# Side-chain changes in a minibinder against toxin YoeB

YoeB is a bacterial toxin that cleaves messenger RNA. The site considered here comprised an exposed loop, the strands beside it and the protein's C-terminal tail.

Target sequence: MKISFLEDGWHDYLYWQTQDKKTLKRINQIIKDIQRNPFDGIGKPEPLKFDLSGLWSRRINQEHRLIYQVLDNEIIIIQCRYHY

Starting binder, 94 residues: EEEEEEEESEEERRRFRRRLRRFLRRFLRAIDSGEFDDYDDDSAFDNFVLAAKLAFRRQGISTRQFRRVMRRYKRRVYRAIRRALRRFRRRARR

Predicted starting complex, target first:
């Protein structure tokens, strides 16, 4: 299953690589878990609704969320910093 | 000196408040229709804030700018969402 990053998701990922490696490690655990179980697993997976229907959320920690979309053969990471 | 920046951004804050209020009204209607029937208060709040952030970003409002103004209104938004969820749940128990 392919992992892709949108521009915002990649920017966030690089931010963590230089600013907080512990948080990056958590994000990597979540991405690997999504590859195994796209809709269930660590970080309280939740389908988003309203204007975000089709997207999913996992909790990185209290402040940060990883937002992703699941396609047939691909997981797209949309962002992985903040939730607001 | 710092007051100067606050005075100049007052118009931007009013515009932000208007956009946020309109967006929230749409979200509360989605709650009322049952779209969030299996969500708790925190999950519904998270969904709203993420949706608003992305929508405002498409309108040119940066994440930093969004967070700064949202800190002022998050309690009001959270309470409005919680009240709407409680109202829906009472209605759904019939």
């Amino acid at each position: 299953m392919k992992i892709s990053f949108l521009e915002d998701g990649w920017h966030d990922y690089l931010y963590w690589q230089t600013q907080d490696k512990k948080t990056l490690k958590r994000i990597n655990q979540i991405i690997k878990d999504i590859q195994r179980n796209p809709f269930d697993g660590i970080g309280k997976p939740e389908p988003l609704k309203f204007d975000l229907s089709g997207l999913w959320s996992r909790r990185i920690n209290q402040e940060h969320r990883l937002i992703y979309q699941v396609l047939d053969n691909e997981i797209i990471i949309i962002q992985c910093r903040y939730h607001y | 000196e710092e007051e100067e920046e606050e005075e100049e951004s007052e118009e931007e804050r009013r515009r932000f408040r208007r956009r946020l209020r309109r967006f929230l009204r749409r979200f509360l209607r989605a709650i009322d229709s049952g779209e969030f029937d299996d969500y708790d208060d925190d999950s519904a709040f998270d969904n709203f804030v993420l949706a608003a952030k992305l929508a405002f970003r498409r309108q040119g409002i940066s994440t930093r700018q969004f967070r700064r103004v949202m800190r002022r209104y998050k309690r009001r938004v959270y309470r409005a969402i919680r009240r709407a969820l409680r109202r829906f749940r009472r209605r759904a128990r019939r």

All structures and outcomes here came from prediction, and none was measured experimentally.

The binder's first helix and the following loop met YoeB around Lys49 and Phe50. Its second helix crossed the target's Leu52, Ile67 and strand arginines, and its third lay against the tail at Tyr82 and Tyr84. Each trial changed the parent, meaning the best binder so far, and was compared with it.

## Trial 1: A51I + R57G

In the binder's second helix, Ala51 touched YoeB's Phe50 and Leu52, and Arg57 formed a salt bridge with its Asp8. The calculation disfavored the pair. Isoleucine kept alanine's contacts and reached the target's Lys49, but glycine gave up the bridge. That loss, glycine's poor helix propensity or crowding by isoleucine could have been responsible.

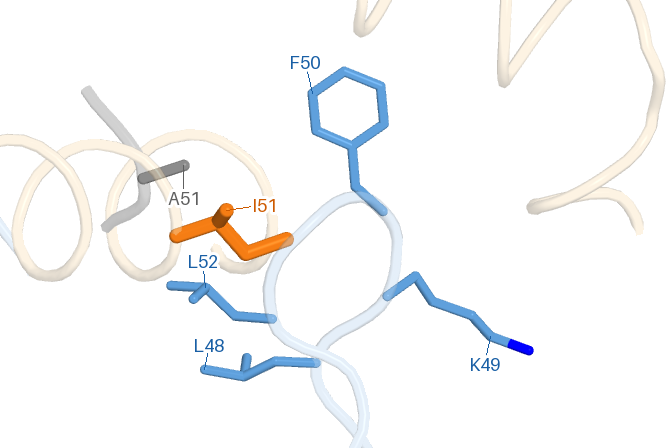
A51I beside YoeB's Lys49, Phe50 and Leu52, with the old side chain gray, the new one orange and target residues blue. Dashes in these pictures mark polar contacts in a single prediction; the description keeps to bonds found in a majority of the models.

## Trial 2: L54F

Leu54, also in the second helix, only grazed the target's Leu52 and Gln79. The modelled interaction got stronger, and this design became the parent. Phenylalanine settled against YoeB's Leu52, its larger ring probably covering nonpolar surface that leucine could scarcely reach.

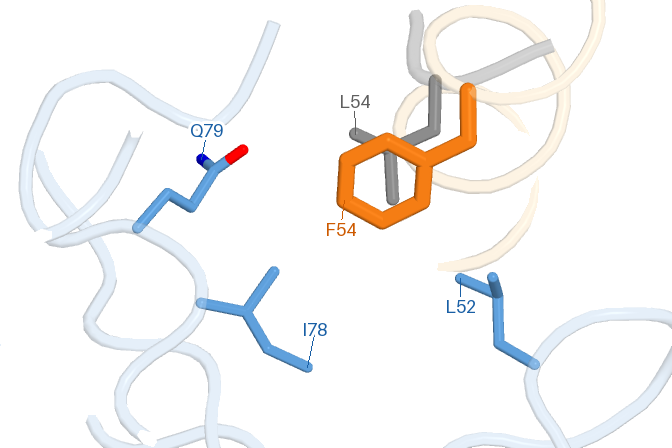
L54F with the target's Leu52, Ile78 and Gln79.

## Trial 3: F36S + Y39V

In the binder's loop, Phe36 rested on YoeB's Lys49 and Phe50, while Tyr39 lay along Lys49 and hydrogen-bonded to the backbone of the target's Pro47. By the model, the variant was less likely to bind. Serine hardly reached the target, valine made no lasting contact, and the binder's Glu35 lost its grip too. Removing both rings probably loosened the loop.

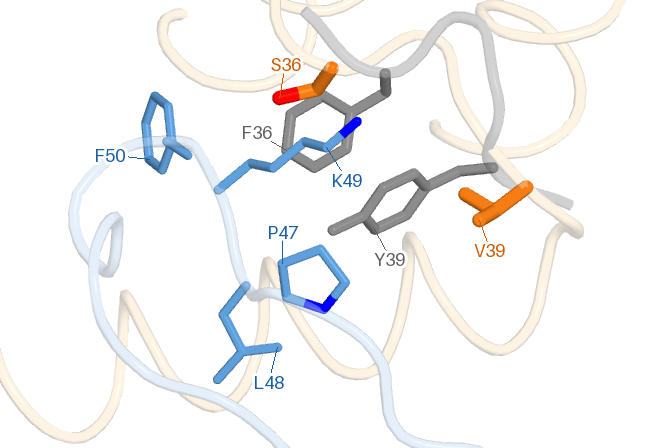
F36S + Y39V near YoeB's Pro47, Lys49 and Phe50.

## Trial 4: E7D + R13I

Neither Glu7, in the binder's N-terminal stretch, nor Arg13, in its first helix, had a steady target contact. The calculation favored the pair, and both were carried forward. The new residues also stayed off the target, so their contacts did not explain the gain. Elsewhere, the binder's Asp46, Leu50 and Phe54 picked up YoeB's Arg59, Leu48 and Gln79 respectively, suggesting a shift in seating.

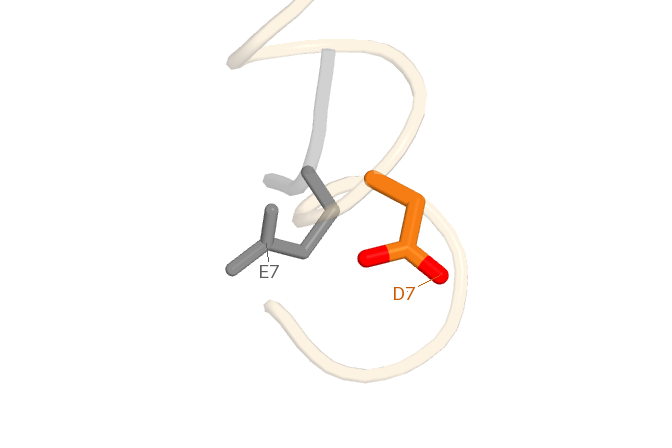
E7D, with the old binder laid onto the new pose and no target residue near enough to draw.

## Trial 5: L50S + T63L

The binder's Leu50, in the second helix, nestled against YoeB's Leu48, Ile67 and His83; Thr63, in the third, touched its Tyr82. The modelled interaction became much weaker. Serine made only glancing contacts, the new leucine met the target's Arg81 instead, and the third helix lost hydrogen bonds and packing to Tyr84 in YoeB's tail. A small polar group on a hydrophobic patch was a plausible cause, though T63L may have contributed.

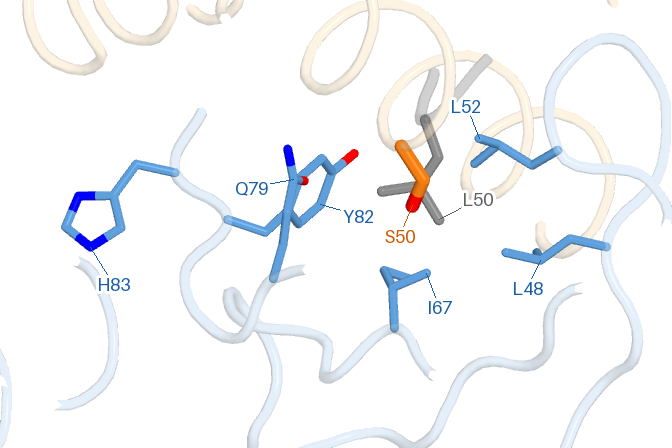
L50S among the target's Leu48, Leu52, Ile67 and His83.

## Trial 6: E35R + Y39I

The binder's Glu35 lay against YoeB's Lys49 and hydrogen-bonded to its Phe50 backbone, while Tyr39 held the target's Pro47 and Lys49. This pair was disfavored by the calculation. Arginine only brushed the target, and isoleucine had no stable contact. A positive charge probably suited the lysine's surroundings poorly, and isoleucine, like valine earlier, lacked tyrosine's reach and hydroxyl.

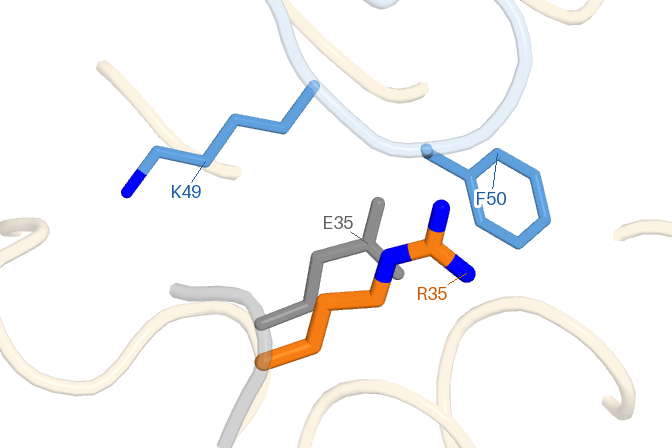
E35R beside YoeB's Lys49 and Phe50.

## Trial 7: F27L + D46E

Phe27, in the binder's first helix, leaned on YoeB's Phe50, and Asp46, in the second, bridged to its Arg59 and Arg65. The model rated the variant less likely to bind. Leucine still met the target's Phe50; glutamate kept Arg65 and touched His83 but let go of Arg59. The bridge from the binder's Asp40 to YoeB's Lys44 also vanished. The longer acid may have fitted less well, or the ring may have been missed.

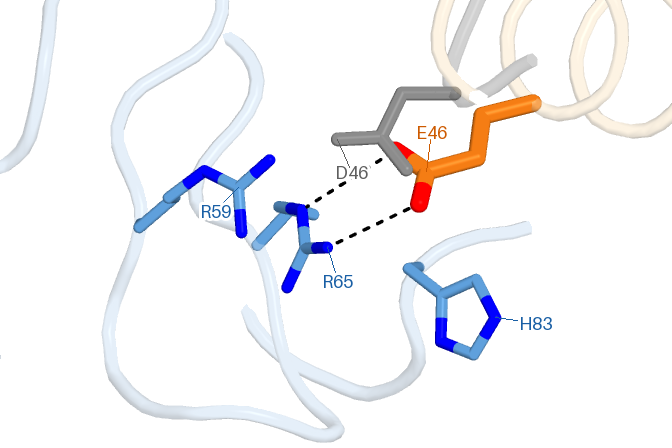
D46E with the target's Arg59, Arg65 and His83.

## Trial 8: R26Y + F54M

The binder's Arg26, in the first helix, lay over YoeB's Phe50 and paired with its Asp51; Phe54 covered the target's Leu52, Ile78 and Gln79. The calculation strongly disfavored these changes. Tyrosine lost the salt bridge and merely skimmed the target's Phe50, while methionine touched Leu52 and Ile67 but left Ile78 and Gln79. Both the lost charge pair and the lost ring could have mattered.

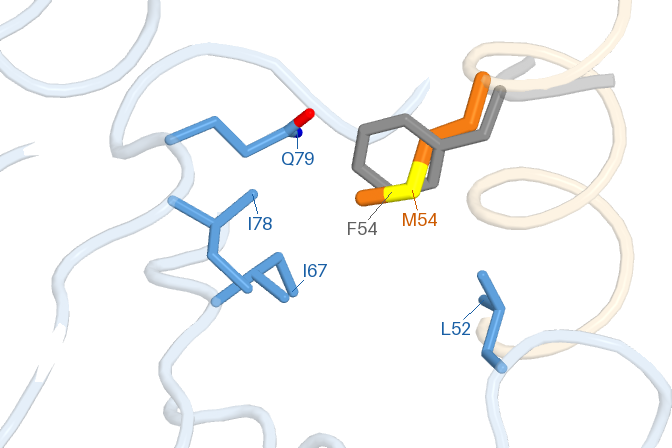
F54M against YoeB's Leu52, Ile67, Ile78 and Gln79.

## Trial 9: R26V + N47W

Alongside Arg26, this trial replaced Asn47 in the second helix, which touched YoeB's Leu48 and Lys49 and hydrogen-bonded to the Lys49 backbone. The variant was far less likely to bind, by the model. Valine made no steady contact. Tryptophan kept the backbone bond and met the target's Phe50 and Leu52, but the binder's Phe23, Phe27 and Ala30 all came off Phe50. The bulky indole may have displaced the first helix, compounding the loss of arginine.

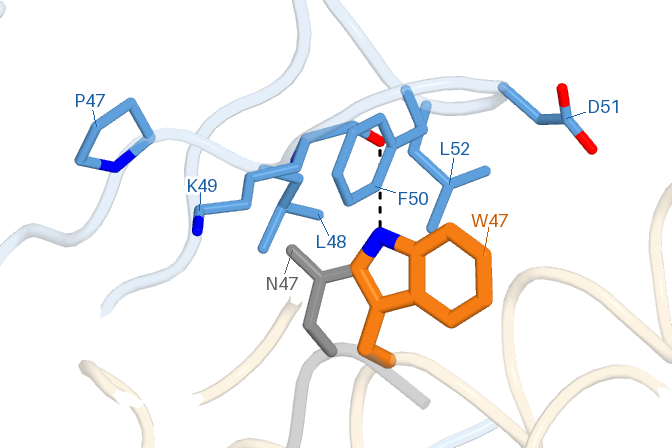
N47W beside the target loop from Pro47 to Leu52.

## Trial 10: F23Y

Phe23, in the binder's first helix, sat against YoeB's Phe50. The modelled interaction was essentially unchanged, and the parent stayed. Tyrosine kept that contact and added a hydrogen bond to the target's Asp51, while the binder's Ala51 slipped off Phe50. The new bond may have done little more than replace bonds to water.

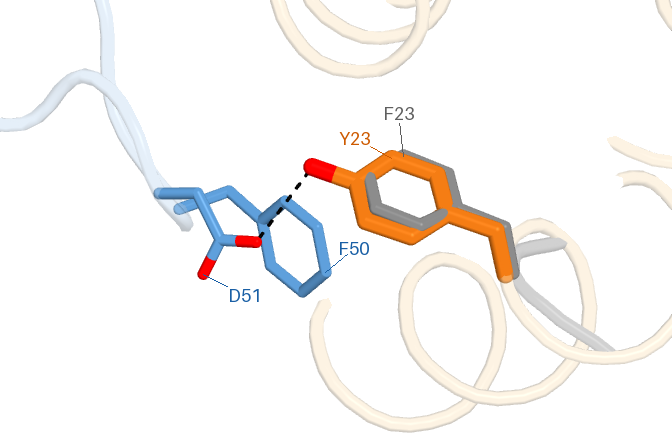
F23Y with YoeB's Phe50 and Asp51.

## Trial 11: F23Y + V49A

The same replacement of Phe23 came with a change at Val49, a second-helix residue touching YoeB's Tyr84. The calculation favored this design, which became the parent. Tyrosine again bonded to the target's Asp51, alanine still touched Tyr84, and the binder's Phe45 now joined it there. Since F23Y alone had been neutral, the gain pointed to V49A or to the combination. Alanine may have steadied the helix or made room for the target's ring.

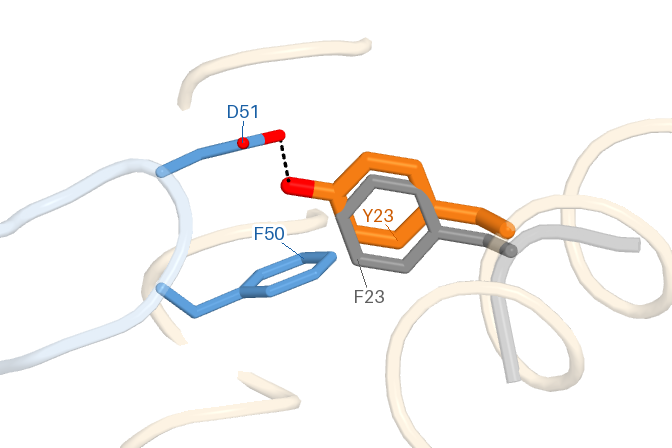
F23Y next to the target's Phe50 and Asp51.

## Trial 12: E5N + R58K

The binder's Glu5, near the N-terminus, and Arg58, in the second helix, had no lasting contact with YoeB. The calculation showed no real preference, so the parent was kept. Both replacements were polar and likewise stayed clear of the target.

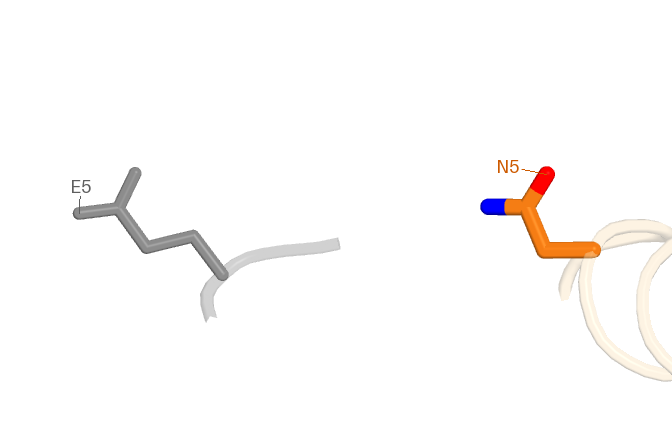
E5N, with the old binder superimposed on the new pose and no target residue close enough to show.

## Trial 13: Y23S

The binder's Tyr23 rested on YoeB's Phe50 and hydrogen-bonded to its Asp51. The modelled interaction weakened. Serine held neither contact, presumably because it was too short. With phenylalanine and tyrosine about equal here, the ring seemed to matter more than the hydroxyl.

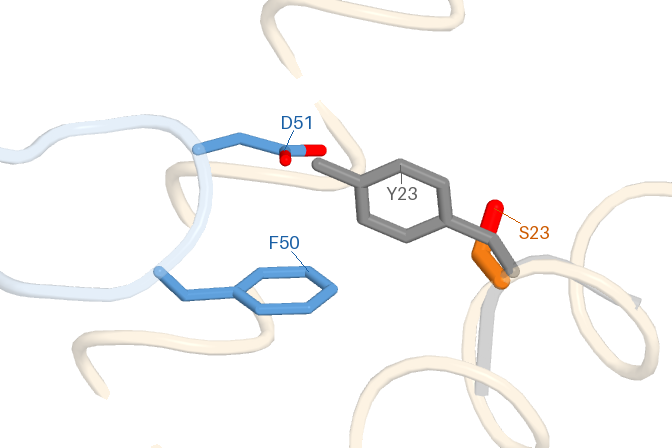
Y23S near YoeB's Phe50 and Asp51.

## Trial 14: Y23R + R57N

This trial replaced both Tyr23 and Arg57, the binder's salt-bridge partner for YoeB's Asp8. By the model, binding became much less likely. The new arginine paired with the target's Asp51 but did not cover Phe50, and asparagine lost Asp8. New salt bridges from the binder's loop apparently could not compensate, though the cost could not be divided between the changes.

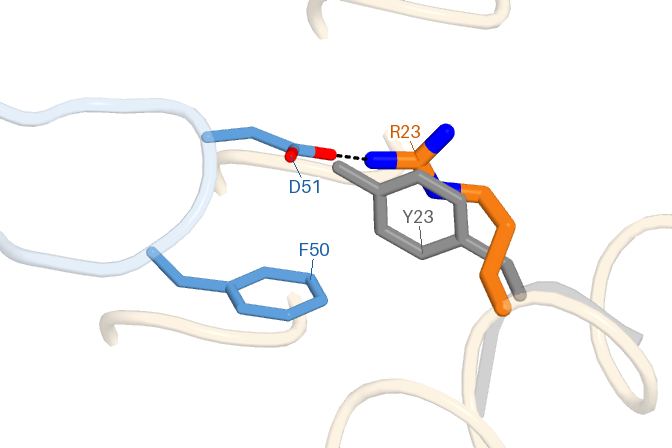
Y23R with the target's Phe50 and Asp51.

## Trial 15: F36L + R64G

The binder's Phe36 touched YoeB's Lys49 and Phe50, whereas Arg64, in the third helix, had no steady partner on the target. The variant was about as likely to bind, by the model, and was not kept. Leucine only grazed the target's Lys49, and glycine made no contact. The binder's Ala51 regained YoeB's Phe50, perhaps offsetting the missing ring.

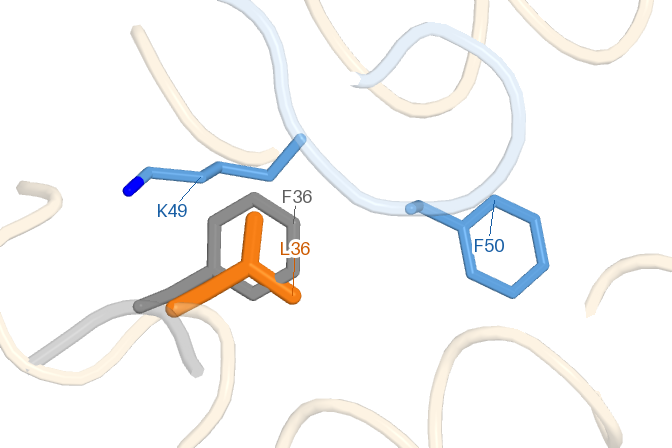
F36L beside YoeB's Lys49 and Phe50.

## Trial 16: E8D + F36L

Here the Phe36 change was paired with one at the binder's Glu8, an N-terminal residue away from the target. The modelled interaction again held level, leaving the parent in place. Aspartate stayed off YoeB, and leucine behaved as before. The Phe36 ring thus looked dispensable, hinting that trial 3 had suffered from losing Tyr39 or from serine's smallness and polarity.

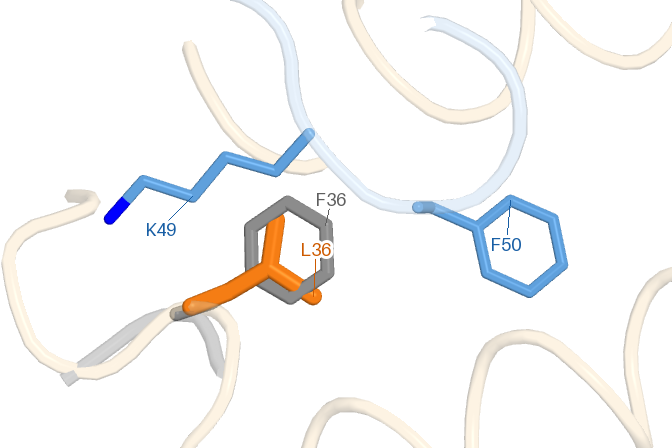
F36L with the target's Lys49 and Phe50.

## Trial 17: E4D + Y73N

Neither the binder's N-terminal Glu4 nor its third-helix Tyr73 engaged YoeB consistently. The calculation neither favored nor disfavored the pair, and the parent remained. The replacements made no steady contacts either, consistent with positions outside the interface.

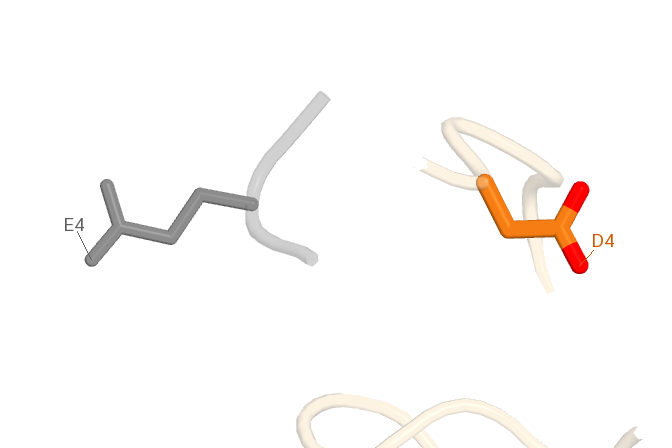
E4D, with the old binder overlaid on the new pose and no target residue within drawing range.

## The resulting design

The best design came from trial 11 and carried E7D + R13I + F23Y + V49A + L54F. The calculation strongly favored it over the start and modelled its interface with confidence.

Final sequence: EEEEEEDESEEEIRRFRRRLRRYLRRFLRAIDSGEFDDYDDDSAFDNFALAAKFAFRRQGISTRQFRRVMRRYKRRVYRAIRRALRRFRRRARR

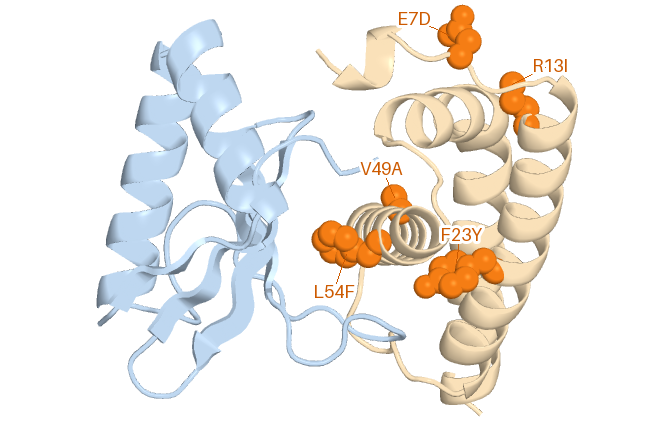
The final complex, with YoeB pale blue, the binder pale orange and side chains differing from the start as orange spheres.

## What YoeB wanted from a binder

The predictions favored nonpolar cover for YoeB's Phe50 and the patch around its Leu48, Leu52 and Ile67. On the binder, that meant aromatic rings at 23 and 54, the clearest single-change lessons, with Phe27 and Leu50 retained. Around the target's Tyr84, they favored a small Ala49, tested only alongside Tyr23, with the third helix closing over the tail.

Polar preferences rested on paired changes and were less certain. The favored designs kept the binder's Arg26 for YoeB's Asp51, Arg57 for its Asp8, and Asp46 for its Arg59 and Arg65. They also kept Glu35, Tyr39 and Asn47, which hydrogen-bonded to the target loop's backbone.

The predictions argued against small polar residues at binder positions 23 and 50, extra bulk at 47 or 51, a positive charge at 35 and branched aliphatic residues at 39. Leucine was tolerated at 36, and most changes away from the interface made little modelled difference, E7D + R13I being the exception.